# Shaping a nanobody interface against a DUF6869 protein

The target is a DUF6869 domain-containing protein from Piscinibacter sp.

Target sequence: MKYHERLEQAGDLTGSTNVADEYLWAIERLDDVVTKYPEDGWRLVMELFMLARSDYQLACLASGALEDLLARHGRDLIDRVEQTASMNARFRETLAAVWQNAIADDVWASIKRVVGSPGAA

Starting nanobody, numbered sequentially along the chain: QVQLVESGGGLVQAGGSLRLSCAASGYTSSIVTIGWFRQAPGKEREGVAAMPFFNGKTLYADSVKGRFTISRDKGKNTVYLQMDSLKPEDTATYYCAALTVLEGGRPYNHWGQGTQVTVSS

Computed backbone of the complex, before any changes:
Amino acid sequence: MKYHERLEQAGDLTGSTNVADEYLWAIERLDDVVTKYPEDGWRLVMELFMLARSDYQLACLASGALEDLLARHGRDLIDRVEQTASMNARFRETLAAVWQNAIADDVWASIKRVVGSPGAA
Amino acid sequence: QVQLVESGGGLVQAGGSLRLSCAASGYTSSIVTIGWFRQAPGKEREGVAAMPFFNGKTLYADSVKGRFTISRDKGKNTVYLQMDSLKPEDTATYYCAALTVLEGGRPYNHWGQGTQVTVSS
């Protein structure tokens, strides 16, 4: 499935592309997925990460679906988070914008360690 | 630029309540999320509650769930933290914070000056 079709589907569900950024709407559309389905949630968050065209969009992804995914399923996903951050500086910067809030302390400690790392993997 | 001004801190007995306010001004369209952190002496600053501007969902640290409520005035850039059932462990300097992205810039946290909350036993 093409990423463009996913963005169009997200926009169609709101019925409005003139009021809100399609990217931001797509983040909101992921809410149920990241809550219920960690594997699909991770995959879709990573697809939005790759589609982002601005730092603002990445910060919205970080504070929205990415933070929520980590709060709910961080223990299941932290190894993939660490691996991706070791290979992708842009993802590491995005992760740096995440706030702890409901993220478990052990997951948060790993996130801080990865964000502060100079890129060792 | 974004400016954040906190108010509402003070001394309260355990079991009491306080309401903190954060007035945001300036380039508020650059705000991705706004919320509250706290720092007790000798401890790391920790996130308490957050409300992303683009969707308005509330997020809380586990230690404050059910006792604290973050809210925002409709049409205004004032965010509140209602703190009920306060405990001595809630004693800290409370900071309003905004994750911001200026055009062409990287995401960063903008911090208020802090307001002291002291909960006596």
């Amino acid at each position: 499935m093409k990423y463009h079709e996913r963005l169009e589907q997200a926009g169609d569900l709101t019925g409005s592309t003139n009021v809100a950024d399609e990217y931001l709407w797509a983040i909101e559309r992921l809410d149920d997925v990241v809550t219920k389905y960690p594997e699909d949630g991770w995959r879709l968050v990573m697809e939005l990460f790759m589609l982002a065209r601005s730092d603002y969009q990445l910060a919205c992804l970080a504070s929205g679906a990415l933070e929520d995914l980590l709060a709910r399923h961080g223990r299941d996903l932290i190894d993939r988070v660490e691996q991706t951050a070791s290979m992708n500086a842009r993802f590491r910067e995005t992760l740096a914008a995440v706030w702890q809030n409901a993220i478990a302390d052990d997951v948060w400690a790993s996130i801080k360690r990865v964000v502060g790392s100079p890129g060792a993997a | 630029q974004v400016q954040l001004v906190e108010s509402g801190g003070g001394l309260v007995q355990a079991g009491g309540s306080l309401r903190l306010s954060c007035a945001a001004s300036g380039y508020t369209s650059s705000i991705v999320t706004i919320g509250w952190f706290r720092q007790a002496p000798g401890k790391e600053r920790e996130g308490v509650a957050a409300m992303p501007f683009f969707n308005g969902k509330t997020l809380y640290a586990d230690s404050v769930k059910g006792r604290f409520t973050i809210s925002r005035d409709k049409g205004k850039n004032t965010v509140y933290l209602q703190m009920d059932s306060l405990k001595p462990e809630d004693t800290a300097t409370y900071y309003c914070a905004a994750l911001t992205v200026l055009e062409g810039g990287r995401p960063y946290n903008h911090w208020g000056q802090g307001t002291q909350v002291t909960v006596s036993s």

Every structure and every effect on binding below is a computational prediction, not a measurement.

## CDR1 and CDR2 around target S63, W99 and N101

Step 1 makes T33->M/V101->L in the binder, and the pair is predicted to be strongly deleterious. In the starting design, T33 in CDR1 rests against target S63 and W99, and V101 in CDR3 against target D55 and Y56. The variant cannot be placed reliably on the target, so there are no new contacts to interpret, and neither change can be singled out. The starting design remains the parent, the best design so far on which each step builds.

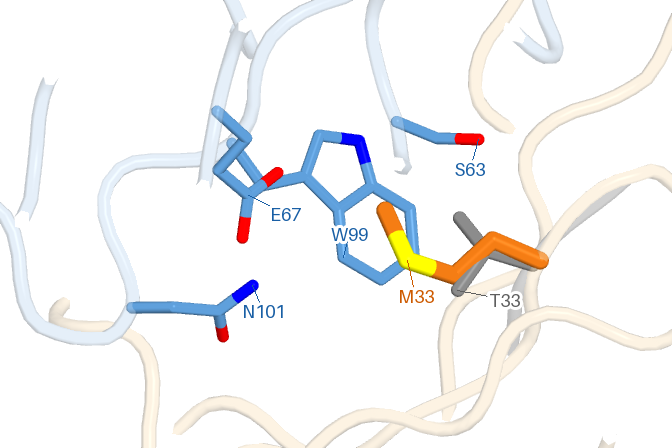
T33->M near target S63, E67, W99 and N101, with the old side chain in gray, the new one in orange and target residues in blue. In every panel, a dashed line is a polar contact in that particular model; the discussion ignores those that don't recur across predictions.

Step 2, T33->R/N55->S, is predicted to be neutral. R33 keeps threonine's neighbors and adds a salt bridge with target E67, along with hydrogen bonds to target S63 and the backbone of target A97. In CDR2, the shorter S55 almost loses touch with target E28. Gain and loss may cancel, and neither change is kept.

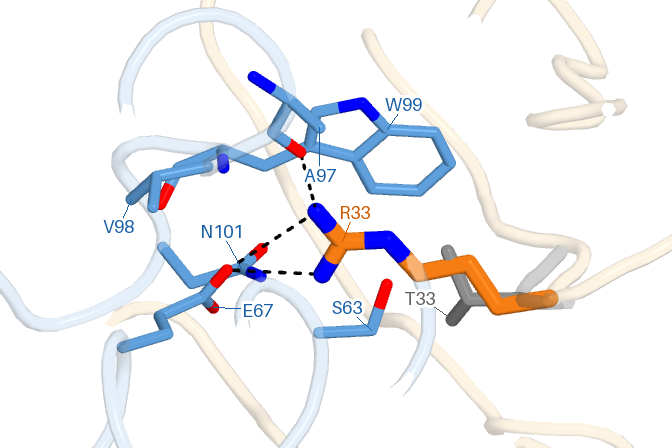
T33->R among target S63, E67, A97, W99 and N101.

Step 3 makes A50->S in CDR2, which is computed to be favorable. Serine stays against target W99, as alanine does, and its hydroxyl adds a hydrogen bond to target N101. Nearby, binder L59 gains contact with target E67, while binder K57 loses its salt bridge to target D68. The likely benefit is a polar partner for N101 at little cost in space. S50 joins the parent.

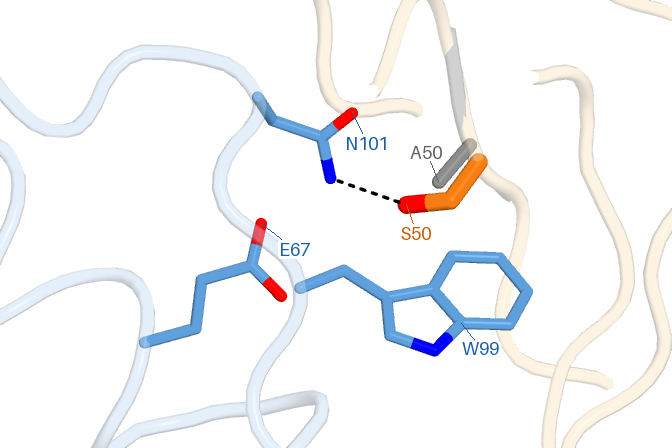
A50->S beside target E67, W99 and N101.

Step 4, P52->R/L59->F in CDR2, is predicted to improve binding. P52 only grazes target S63, whereas R52 lies along target S63 and G64, hydrogen-bonds to the S63 backbone and pairs its positive charge with target E67 and D68. F59 retains leucine's contact with target N101 and trades E67 for A102.

The pose also shifts. Binder N55 gains a hydrogen bond to target E28, while binder T33, E44 and F54 part from target S63, K112 and I27, respectively. The credit cannot be divided between the changes, and both are carried forward.

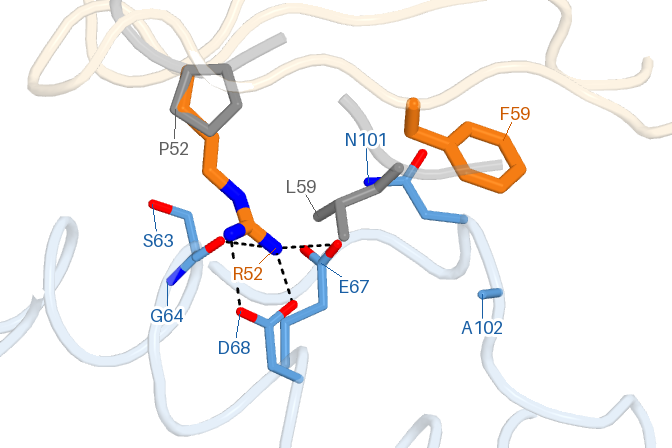
P52->R/L59->F with target S63, G64, E67, D68, N101 and A102.

Step 5 makes S30->G in CDR1, with a neutral predicted effect. Serine and glycine alike only brush target Y56, so the side chain seems to contribute little. Binder N55 loses its hydrogen bond to target E28 without evident cost, and the parent keeps S30.

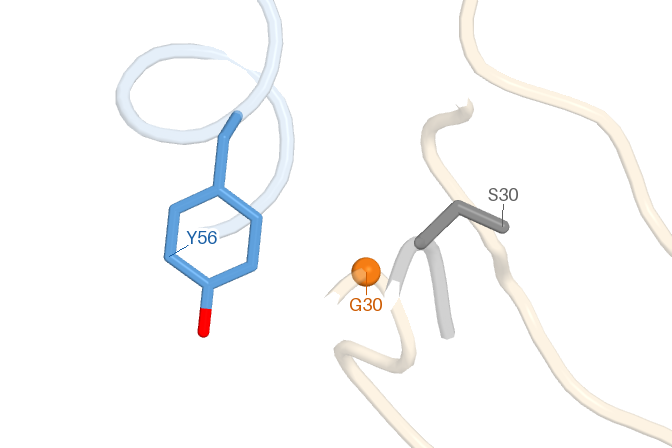
S30->G next to target Y56.

## The acidic patch at target E28, D31, E67 and D68

In step 6, F54->T/K57->R in CDR2 is predicted to leave binding about the same. Binder position 54 exchanges target C60 for L24, and the salt bridge from position 57 moves from target D31 to D68. Binder F37 and W111 pick up target A120, while F59 lets go of target A102. This looks like an even trade, and the parent stands.

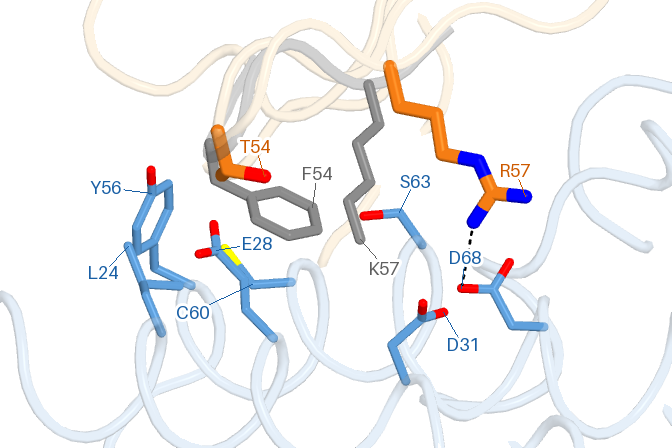
F54->T/K57->R with target L24, E28, D31, C60 and D68.

Step 7, F59->R/P107->T, is computed to be highly unfavorable. R59 forms salt bridges with target E67 and D68 and hydrogen-bonds to the backbone of target S63 and G64. Binder R52 already uses this site, however, and loses its bridge to E67 and its close fit against S63. In CDR3, T107 largely gives up proline's contact with target A96 and A97. Competition between the arginines, a loosened CDR3 or the missing ring could each contribute. Both changes are dropped.

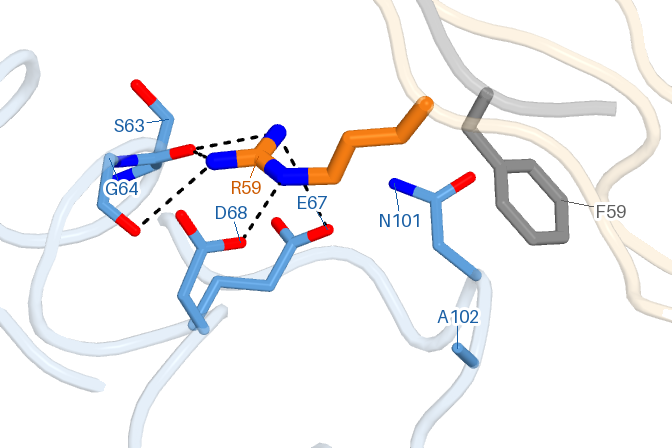
F59->R near target S63, G64, E67, D68, N101 and A102.

Step 8 makes R52->S/G105->N and is predicted to be neutral. S52 holds none of arginine's contacts, and position 105 in CDR3 stays at the fringe of target D55. Binder K57 takes up a salt bridge with target D68 and binder N109 settles against target W99, which may compensate. R52 thus appears less essential than its contacts suggest, though it stays in the unchanged parent.

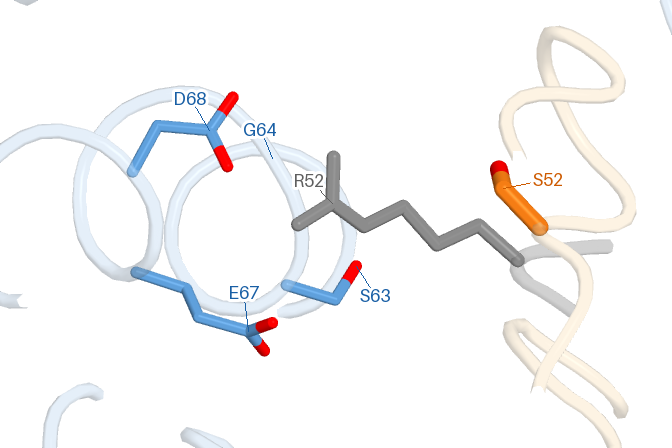
R52->S facing target S63, G64, E67 and D68.

## The helix at target D55 to C60 and its flanks

Step 9, V32->T/F59->S, is predicted to impair binding severely. In CDR1, T32 meets the same target residues as valine, Y56, A59 and C60, but brings a hydroxyl into a mostly nonpolar spot. S59 keeps target N101 and loses A102. These modest differences do not explain so large an effect, although burying a polar group or removing an aromatic ring could be costly. The pair is discarded.

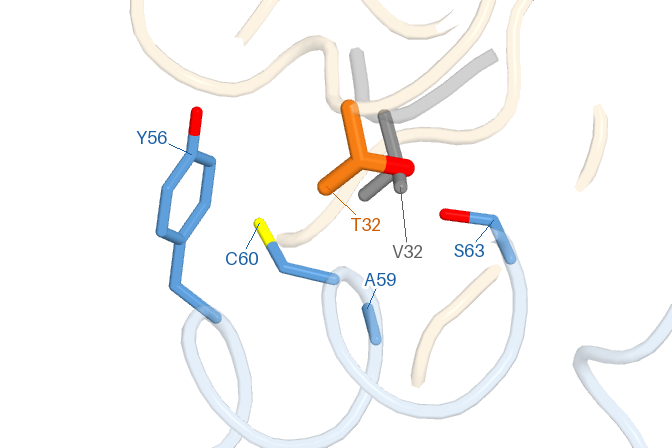
V32->T against target Y56, A59, C60 and S63.

For step 10, P107->F in CDR3, the prediction is neutral. Where proline covers target A96 and A97, phenylalanine spreads over target D55, A59, R90, E93, T94 and A97. Further contacts appear at the target's C-terminus, but binder R106 loses its salt bridge with target E93. The wider footprint brings no net gain, so P107 stays.

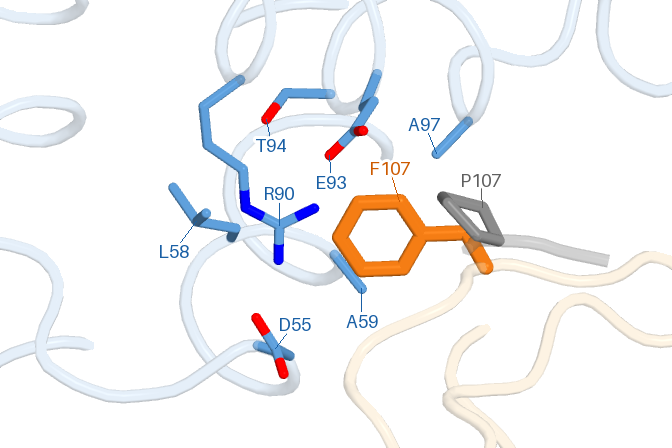
P107->F among target D55, A59, R90, E93, T94 and A97.

Step 11 makes F54->R, which is computed to have little effect. The phenylalanine contact with target C60 gives way to an arginine that lies against target L24 and forms a salt bridge with E28. Binder N55 no longer rests on that glutamate, while binder K57 gains a bridge to target D68. As with threonine, position 54 seems able to find other partners. The parent retains F54.

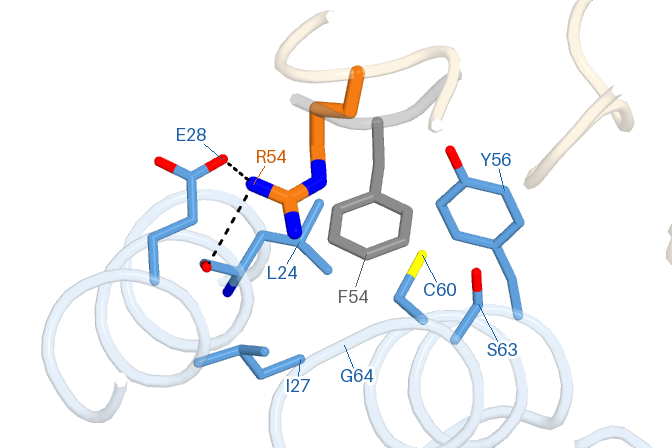
F54->R with target L24, I27, E28 and C60.

Step 12, K57->R alone, is predicted to be neutral. Arginine preserves lysine's salt bridge with target D31, sits closer against it and adds a bridge to target E28. Surface salt bridges often yield little because both charges must shed water, which may apply here. The change is not kept.

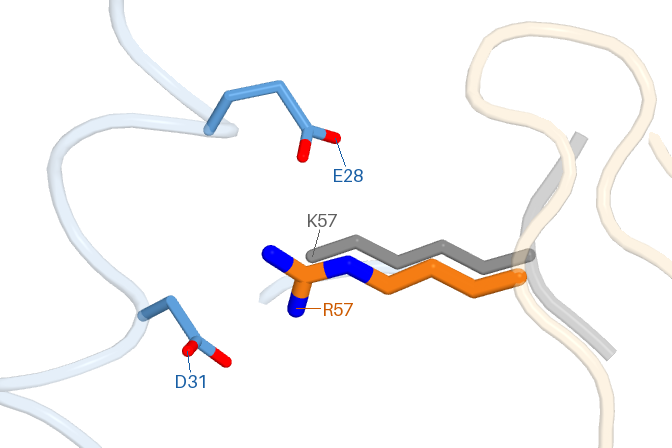
K57->R beside target E28 and D31.

Step 13 makes E103->H/P107->A in CDR3, and predicted binding is essentially unchanged. E103 touches target S54 and D55 and hydrogen-bonds to the D55 backbone, but also puts two negative charges close together. H103 has no lasting contact, and A107 only skims target A59 and A97. Relief from repulsion may offset the lost contacts. The parent stays as it is.

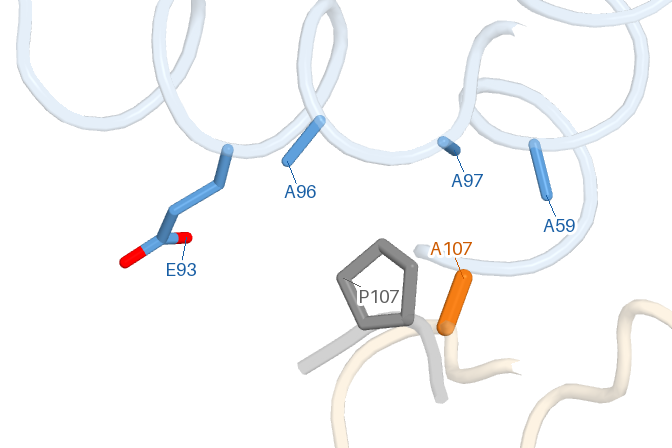
P107->A near target A59, E93, A96 and A97.

Step 14, F59->L/P107->L, is predicted to be strongly deleterious. L59 holds target N101 but not A102. L107 meets target D55, A59 and A97, and binder R106 loses its bridge to target E93. Both losses also occur in neutral steps, so they are not a sufficient explanation. Position 107 tolerates phenylalanine and alanine, whereas every pair that removes F59 fares badly. That points toward the ring at 59 without isolating it, and neither change is kept.

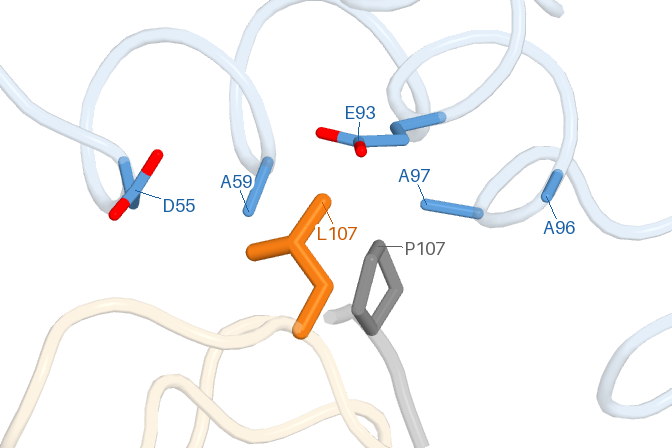
P107->L with target D55, A59, E93, A96 and A97.

## CDR1 from target Y56 to E67 and N101

Step 15, S30->G/T33->Y, is computed to be favorable. G30 remains marginal to target Y56. In the parent, T33 contacts only target W99, but Y33 lies against target S63, E67 and W99 and hydrogen-bonds to E67, N101 and the S63 backbone. Binder F54 gains target I27, E28 and G64, while binder V32, K57 and F59 lose their links to target C60, D31 and A102, respectively. Because S30->G alone is predicted to be neutral on this same parent, tyrosine probably supplies the gain. Both changes enter the parent.

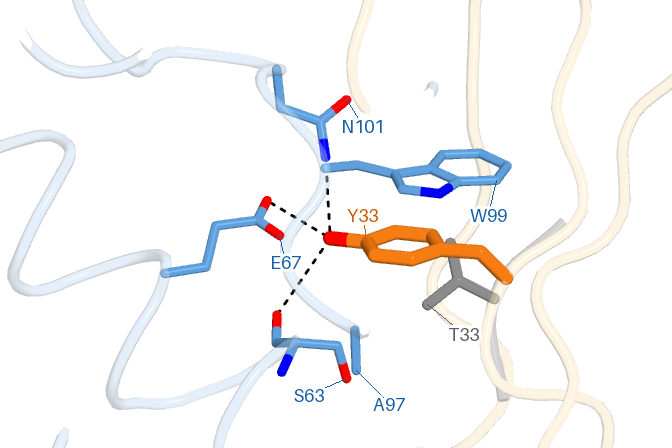
T33->Y among target S63, E67, A97, W99 and N101.

Step 16, G30->L/Y33->H, is predicted to impair binding. L30 now makes full contact with target Y56. H33 keeps target S63 and W99 and hydrogen-bonds to W99, but lacks tyrosine's bonds to E67, N101 and the S63 backbone. Binder F54 also loses its newly gained contacts. Histidine may be too short to span the site, although a cost from L30 cannot be excluded. The parent keeps G30 and Y33.

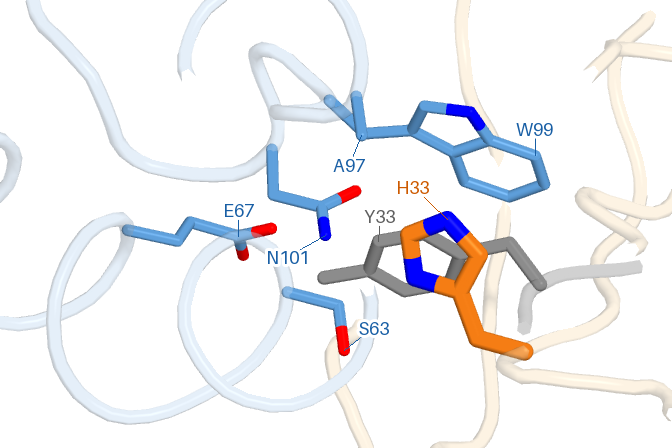
Y33->H with target S63, E67, A97, W99 and N101.

## The interface as a whole

The best design comes from step 15 and carries S30->G/T33->Y/A50->S/P52->R/L59->F. Together these changes are predicted to improve binding greatly over the start, and the interface is modelled with confidence.

Final sequence: QVQLVESGGGLVQAGGSLRLSCAASGYTSGIVYIGWFRQAPGKEREGVASMRFFNGKTFYADSVKGRFTISRDKGKNTVYLQMDSLKPEDTATYYCAALTVLEGGRPYNHWGQGTQVTVSS

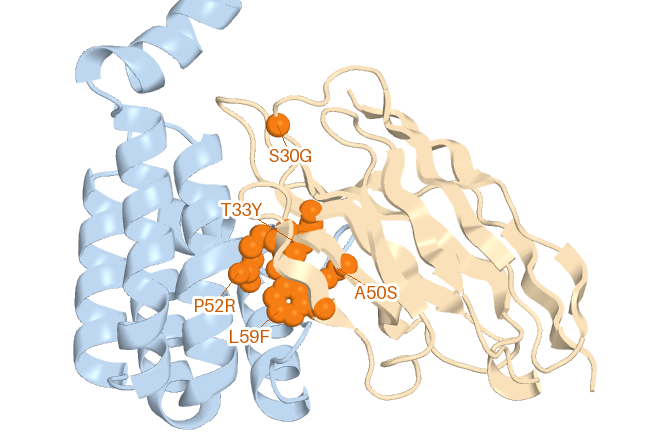
The whole final complex, with the target in pale blue, the binder in pale orange and side chains that differ from the start as orange spheres.

The predictions favor a binder that surrounds target W99 and offers hydrogen bonds to its polar neighbors. Binder Y33, F37, S50, A97 and L99 enclose the tryptophan, and N109 hydrogen-bonds to it. The best-supported choices are a small hydroxyl side chain at 50, facing target N101, and a long aromatic with a polar tip at 33, reaching target S63, E67 and N101. Phenylalanine at 59 also appears favored, though all the evidence comes from paired changes. Arginine at 52 complements target E67 and D68 but seems replaceable.

On the flank, binder V32 and V101 cover target Y56 and A59, and both are safest left as small nonpolar residues. Positions 54, 57 and 107 accept some variation, but arginine at 54 or 57 and a larger ring at 107 bring no predicted gain. The predictions argue against the combinations that remove F59, including one that crowds a second arginine onto R52's site, and against methionine at 33 with leucine at 101, or histidine at 33 with leucine at 30.